# Changing a minibinder against a PliI family lysozyme inhibitor

The target is the PliI family inhibitor of I-type lysozyme from *Nitrogeniibacter aestuarii*.

Target sequence: MFKVLVTTSCAVFLCAQTALADEAERFVGQVALPNGQTVVVAEGDLEARARGSYSVRLYEAAKASDTGALFVSGIVMPRMGTVECVMVSDPDSDGEPEVVVMTRSVGTGGKRSARVFDVLDGRIDPLITVDDLPADADVLDALKARATVRDEVKKRQADRLKK

Starting binder: SSEAEERDRILFEIARRILGEPEQIVRMRRDPETGEVSISQIDPDDLDGPPAKEFILSEEIVDALIDLYEERRRQ

Folding the sequences together gives this model.
Amino acid sequence: MFKVLVTTSCAVFLCAQTALADEAERFVGQVALPNGQTVVVAEGDLEARARGSYSVRLYEAAKASDTGALFVSGIVMPRMGTVECVMVSDPDSDGEPEVVVMTRSVGTGGKRSARVFDVLDGRIDPLITVDDLPADADVLDALKARATVRDEVKKRQADRLKK
Amino acid sequence: SSEAEERDRILFEIARRILGEPEQIVRMRRDPETGEVSISQIDPDDLDGPPAKEFILSEEIVDALIDLYEERRRQ
């Protein structure tokens, strides 16, 4: 049902709605975090479709005396291709959610890429990326595989440093 | 809200144009006590290291930069 189609349906739905919010063809989208913060992702202005930048901005909930969300911090990333969607991903039910930005190359093949961002203590950090996946690839599955390998390498390094 | 978000977006555009390199990361933070904004160029391979370039701007200067950017775009 919904959970079986979450990776495809949520991504497509968010992309379609957020892509029309600002300028024609420029991606702007947002996701809510479980703690009430909001993350806004936007492609940079006046850039080529094949290359440019995007921002990831963190906002807190507005205070009672303030009509807008309070900007906390943000990051500007280089962009390869166009942003297709932004989503919150929870790789397991006990894990802390992360923000995933998916991009698609312009040109032959329509390859897919994605980057995971950690949002912790008011700071946004890029974590895992997967690049140049086939056009029909399961991006979330590829990210999970990448995360598993990275965690294993970090554990081995930490174990070696203990003694 | 949407006006404040638009001004934040303009600030990110300014930061990208001033500090952005194709393969570098630009980070911004707002100090909640002073309203000062830091804009930093960060090495993607060393996120916790010192920034290569950094500006710390008062809230007043940030507002002035946004206003100038908006004025120039209308020309």

Every structure and outcome here was predicted by a model, and none was measured in a lab.

## Design 1: E13Y + M28N

E13, in the binder's first helix, lay against target G44 and D45 and hydrogen-bonded to the D45 backbone. M28, in its first strand, paired backbones with target G74.

The combination was a predicted loss for binding. N28 kept the pairing and met target F71, while Y13 merely rested on D45. The missing hydrogen bond may have mattered, as may asparagine's low preference for strands.

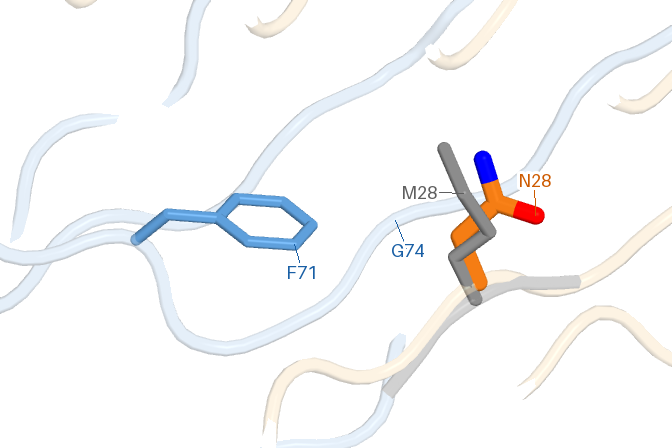
M28N beside target F71 and G74, with the old side chain gray, the new one orange and target residues blue. Throughout, dashed lines are the polar contacts of just the one model drawn; the text follows the consensus of the predictions, so the two can differ.

## Design 2: E5Y + R30L

Binder E5, early in the first helix, touched target Y59 and made a backbone hydrogen bond with target R57. Binder R30 lay on target F71 and paired backbones with target V72.

Modelling suggested unchanged binding, so the parent stayed. Y5 additionally reached target V40 and A69, and L30 kept the arginine's contacts. Either both changes mattered little or they offset each other.

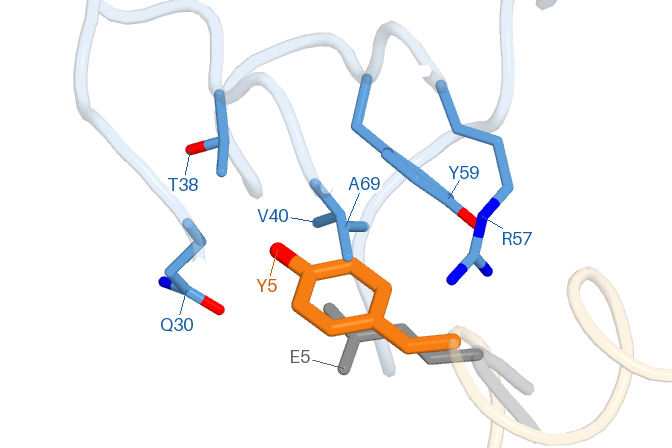
E5Y near target V40, R57, Y59 and A69.

## Design 3: R27W + R30A

R27, on the binder's first strand, formed a salt bridge with target D125 and a hydrogen bond to the target I124 backbone, close to positively charged target R123. R30 rested on target F71.

These changes were expected to weaken binding and were dropped. W27 spread over target I75, R123 and D125, keeping the hydrogen bond but losing the salt bridge. A30 held its contacts with a much smaller side chain. Either change could have been responsible.

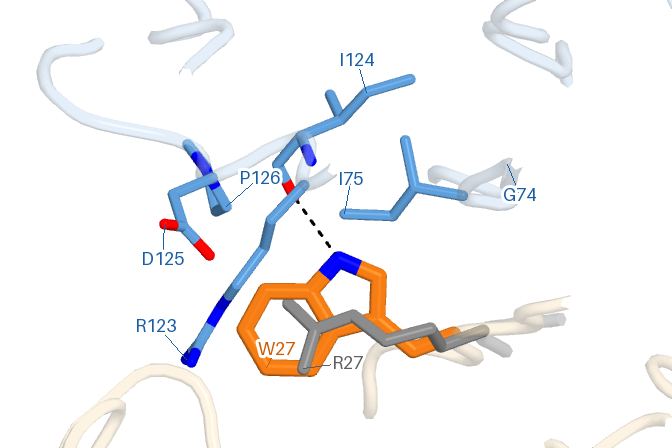
R27W among target I75, R123, I124 and D125.

## Design 4: F12H

F12 extended from the binder's first helix onto target S55, R57, F71, G74, I75 and V76.

The design was predicted to come out level with the parent, which was retained. H12 touched target Y54, S55 and V76 and hydrogen-bonded to S53 and S55. Those polar bonds may have offset the lost hydrophobic contact.

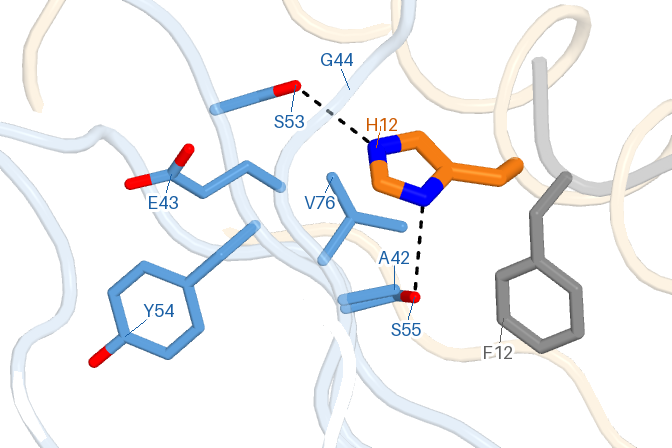
F12H near target S53, Y54, S55 and V76.

## Design 5: E5M + R16K + I25V + R73H

In the binder's first helix, E5 touched target Y59, while R16 formed a salt bridge with target E47, hydrogen-bonded to target S53 and lay on target V76. Strand residue I25 covered target I75 and M77. R73, in the second helix, grazed target D45.

With these changes the binder plausibly bound better in the model, and it became the parent. M5 lay on target V40 and Y59, a patch that may suit a greasy side chain. K16 and V25 preserved the main contacts, and H73 made no lasting one. No single change could be credited.

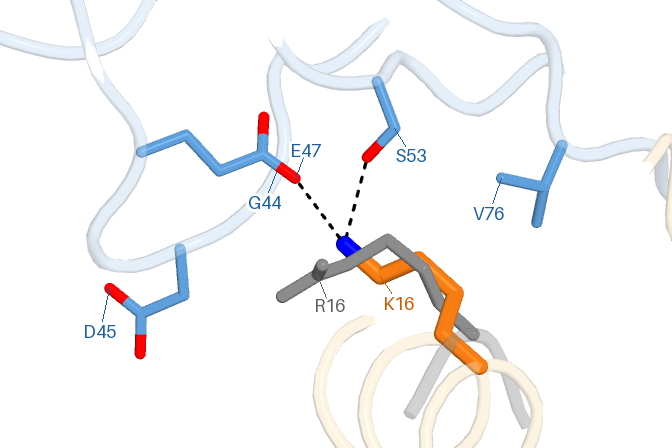
R16K beside target E47, S53 and V76.

## Design 6: F12Y + R30L

Binder F12 spanned the target surface from S55 to F71 and V76, and binder R30 also leaned on F71.

The pair was a large predicted loss for binding and was discarded. Y12 retained only S55 and V76, whereas L30 kept its contacts. Since R30L had appeared in a neutral design, tyrosine was the likelier cause, perhaps because its hydroxyl made the ring too long for the site.

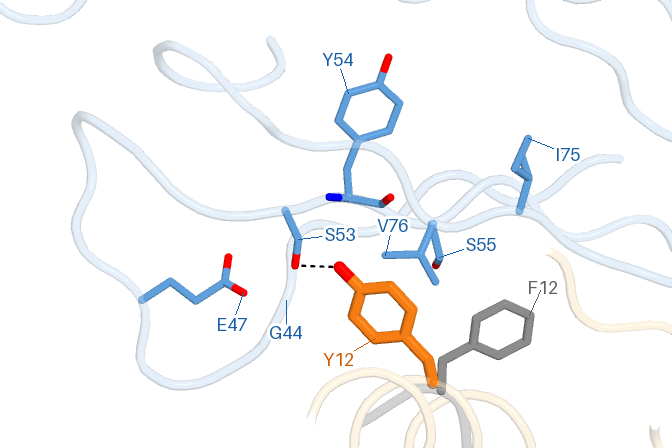
F12Y near target S55, I75 and V76.

## Design 7: F12H + E13M + V26L + I42M

Binder F12 and E13 lay by target S55 and D45 respectively. Strand residue V26 touched target V76 and paired with its backbone. I42, on the binder's second strand, had no stable target contact.

The prediction pointed to unchanged binding, and the parent stood. H12 again bonded to target S53 and S55. M13 stayed against D45 without the backbone hydrogen bond, L26 behaved like valine, and M42 remained clear of the target.

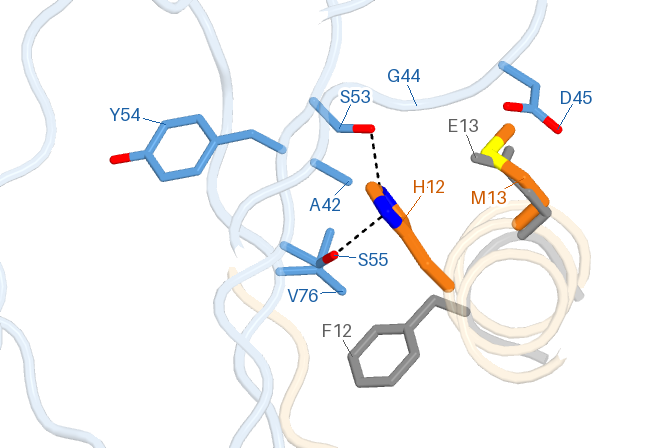
F12H and E13M near target G44, D45, S53 and S55.

## Design 8: R9G + R27V + R30F + D48N

Three of these binder residues formed salt bridges: helix residue R9 with target D45, R27 with target D125, and loop residue D48 with target R123. R30 lay on target F71.

The set was expected to weaken binding and was not kept. All three bridges disappeared, a possible cause, and glycine may also have loosened the helix. V27 touched only target I75, while F30 preserved the arginine's contacts.

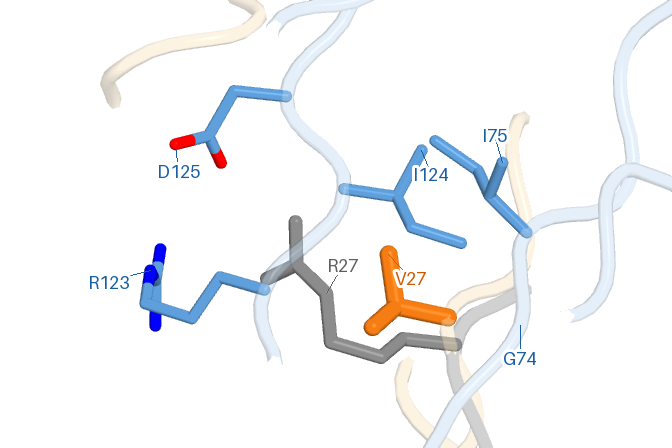
R27V near target I75, R123 and D125.

## Design 9: R9W

Binder R9 paired its charge with target D45, although it also sat near positively charged target R26.

The design was predicted to fall behind the parent and was set aside. W9 still touched D45 but could not complement its charge. The salt bridge was apparently worth more than relief from the nearby repulsion.

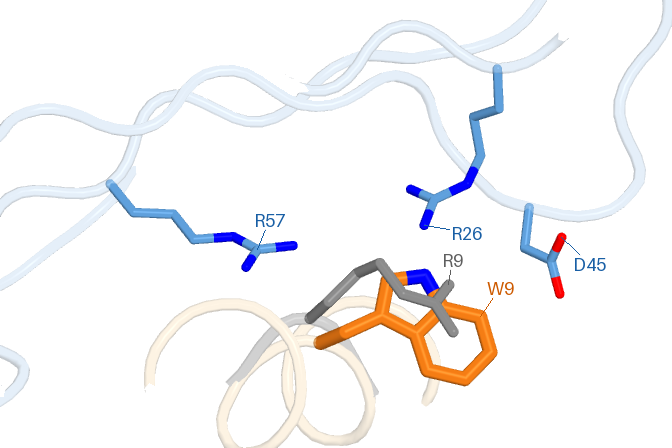
R9W beside target R26, D45 and R57.

## Design 10: R29L + R30I + I42W + D48K

On the binder's strand, R29 touched target S73 and R30 paired backbones with target V72. I42 was away from the interface, and D48 bridged to target R123.

This binder plausibly bound far worse in the model and was rejected. L29 still met S73, but I30 lost the backbone pairing, and neither W42 nor K48 held on to the target. A frayed strand end and a reversed charge near R123 could both have contributed.

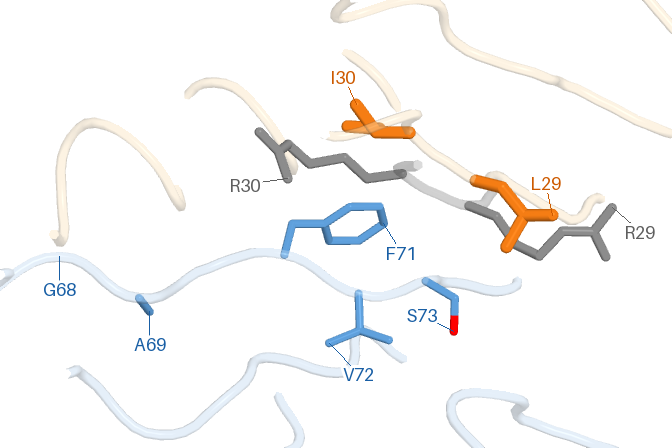
R29L and R30I along target F71, V72 and S73.

## Design 11: F12H

Histidine was tried alone again, now in the parent from design 5, where binder F12 still covered target S55, R57, F71 and G74 to V76.

The change was predicted to be binding-neutral and was not adopted. This time H12 kept all those contacts except I75 and made no hydrogen bonds to the serines. A compact, flat ring therefore seemed sufficient here.

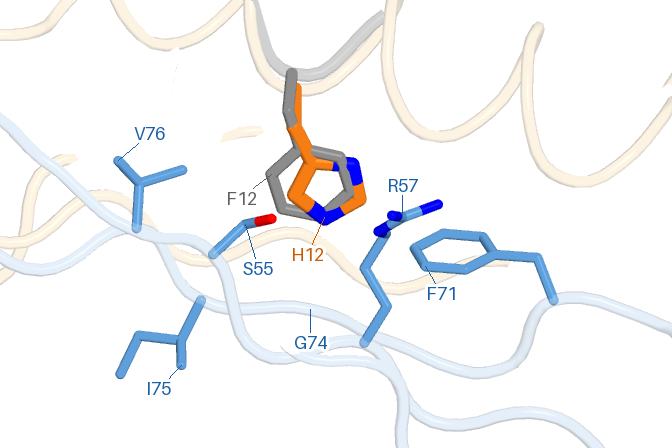
F12H among target S55, R57, F71, G74 and V76.

## Design 12: R30A

Binder R30 lay against target F71 while its backbone bonded to target V72.

Modelling suggested poorer binding, so arginine stayed. A30 kept both interactions, and the contacts alone did not explain the loss. Alanine may cover F71 less fully than arginine or leucine, or support the strand less well. This change might also account for design 3.

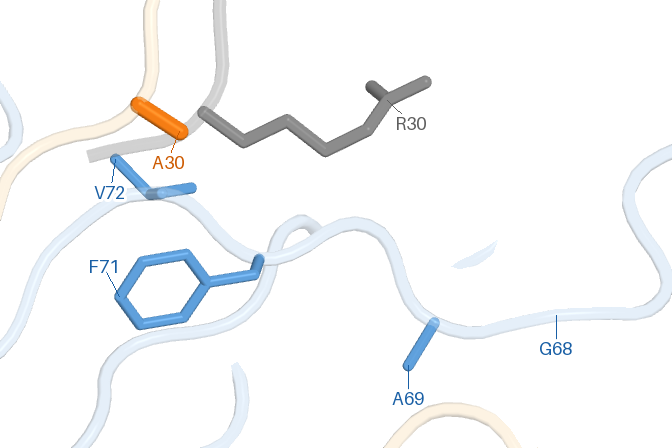
R30A beside target F71 and V72.

## Design 13: M5E + E13R + M28F + A64D

Binder M5 rested on target V40 and Y59, E13 bonded to the target D45 backbone, and M28 touched target F71. A64, in the second helix, had no regular target contact.

The changes were expected to weaken binding greatly and were abandoned. E5 and R13 formed salt bridges with target R57 and D45, but gave up the hydrophobic contacts and the backbone bond respectively. D64 stayed off the target. F28 reached target G74 and V76, while binder F12 lost G74 and binder K16 and V26 lost V76, suggesting that the large ring crowded its neighbours.

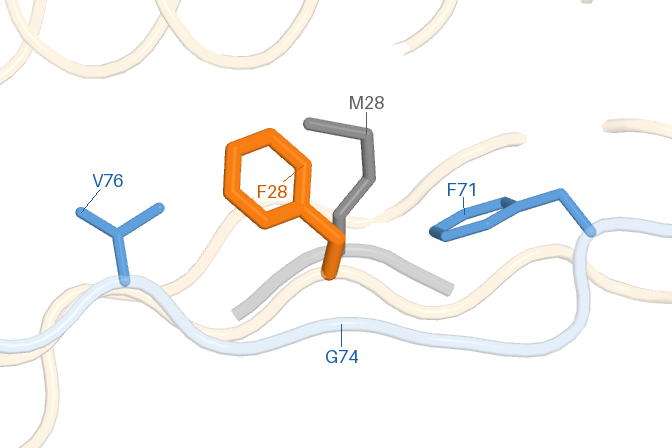
M28F against target F71, G74 and V76.

## Design 14: E23A + D48Q

Both positions were in binder loops. E23 brushed target R51 and P78, and D48 formed its salt bridge with target R123.

The design was predicted to finish level with the parent, which remained in place. A23 only grazed P78, and Q48 hydrogen-bonded to the backbone of target P126. The salt bridge thus appeared replaceable.

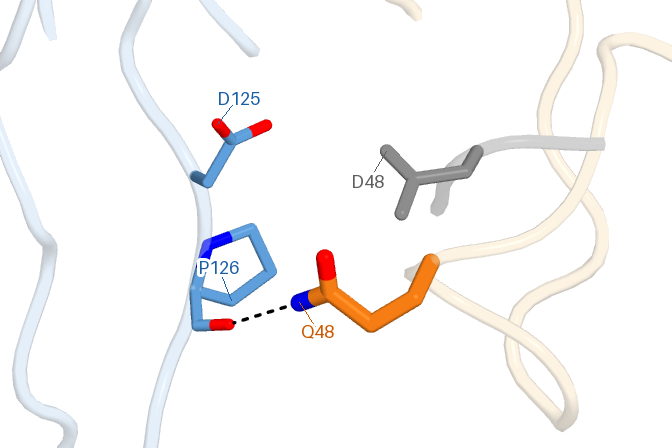
D48Q near target D125 and P126, with the old binder overlaid on the new pose.

## Design 15: E13N + V25I

Binder E13 bonded to the backbone of target D45, placing one acidic residue beside another. V25 lay on target I75 and M77.

With this pair the binder plausibly bound better in the model, and it became the parent. N13 kept the backbone bond and added another hydrogen bond to D45, without the negative charge. I25, the starting residue restored, touched the same partners as valine and may have covered them more fully. Their contributions were not separated.

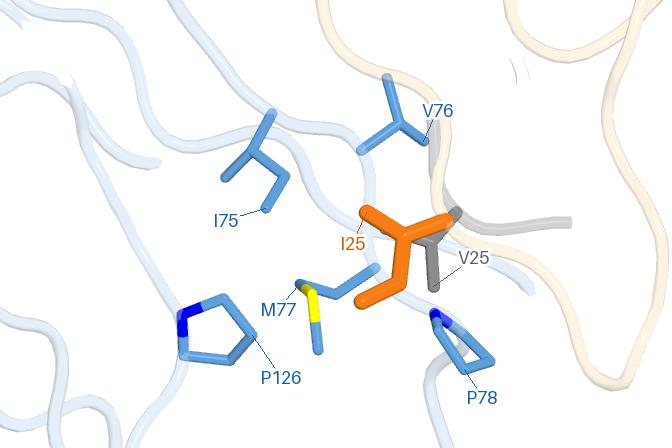
V25I beside target I75, M77 and P126.

## Design 16: R27H

Binder R27 bridged to target D125 while pressing against the like-charged target R123.

The change was predicted to be neutral for binding, and arginine was retained. H27 lay on target I75 instead. Losing both an attraction and a repulsion may have evened out, helped perhaps by new contacts from binder L11 and V37 to target F71.

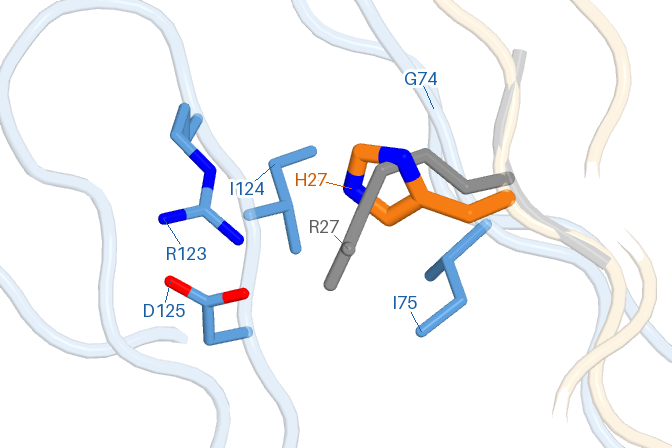
R27H near target I75, R123 and D125.

## Design 17: L47R

L47, in a binder loop, nestled against target D125 and P126.

The prediction indicated poorer binding, and leucine stayed. R47 made hydrogen bonds involving the backbone with target R123 and P126 and still touched the proline, but it lost D125. Adding positive charge near R123 may have cost more than those bonds returned.

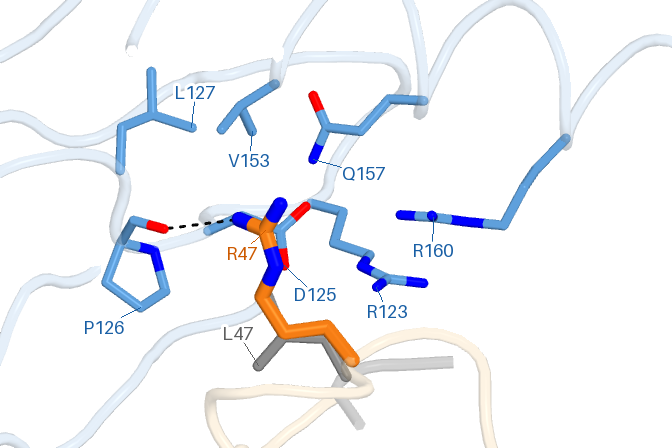
L47R near target R123, D125 and P126.

## Design 18: M28V

Binder M28 touched target F71 and paired backbones with target G74.

The change was expected to improve binding and was kept. V28 made the same contacts, so no new interaction explained the gain. Valine is compact and favors strands, and it may have steadied the pairing. That would fit the poorer predictions for designs carrying asparagine or bulky phenylalanine here.

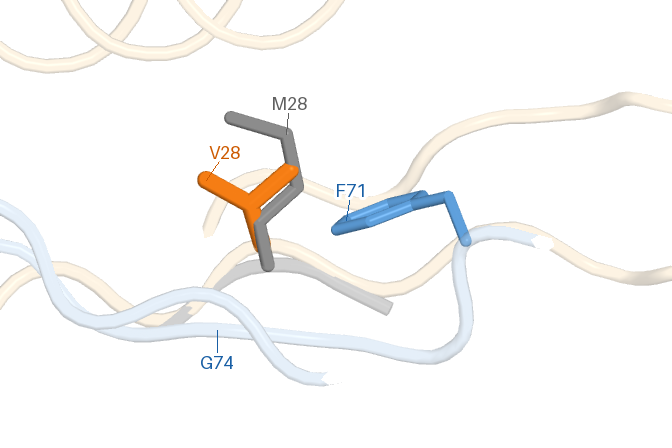
M28V beside target F71 and G74.

## What this target wants from a binder

Design 18 was the best overall, carrying E5M + E13N + R16K + M28V + R73H. Its interface was modelled with confidence, and it was predicted to bind far better than the start.

Final binder: SSEAMERDRILFNIAKRILGEPEQIVRVRRDPETGEVSISQIDPDDLDGPPAKEFILSEEIVDALIDLYEERHRQ

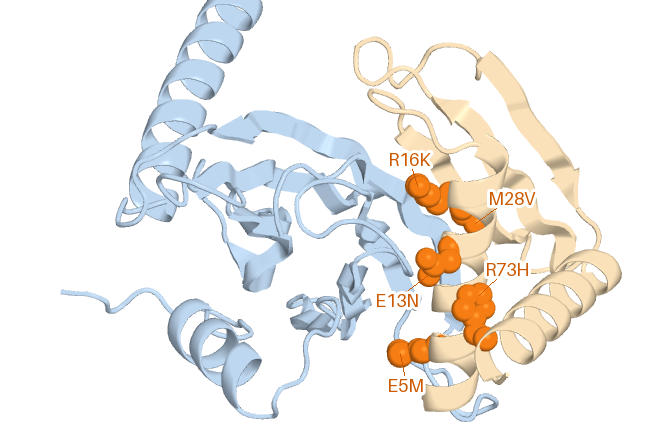
The final complex, with the target pale blue, the binder pale orange and side chains that differ from the start as orange spheres.

The predictions favor a binder strand that pairs through positions 26, 28 and 30 with target V76, G74 and V72. Valine suited 28, and arginine outperformed alanine at 30. Isoleucine at 25 covered target I75 and M77.

On the neighbouring helix, they favor phenylalanine or histidine at 12, and arginine at 9 facing target D45. Methionine at 5 on target Y59, neutral asparagine at 13 bonding to D45, and lysine at 16 bridging to target E47 all arrived in improved designs, though none was tested alone. In the binder's loop, leucine at 47 suited target P126, while the salt bridges from 27 and 48 appeared replaceable.

The predictions argue against tryptophan at 9, alanine at 30 and arginine at 47. Less certainly, because other changes came with them, they discourage tyrosine at 12, a bulky ring at 28, lysine at 48 and anything that breaks the strand pairing.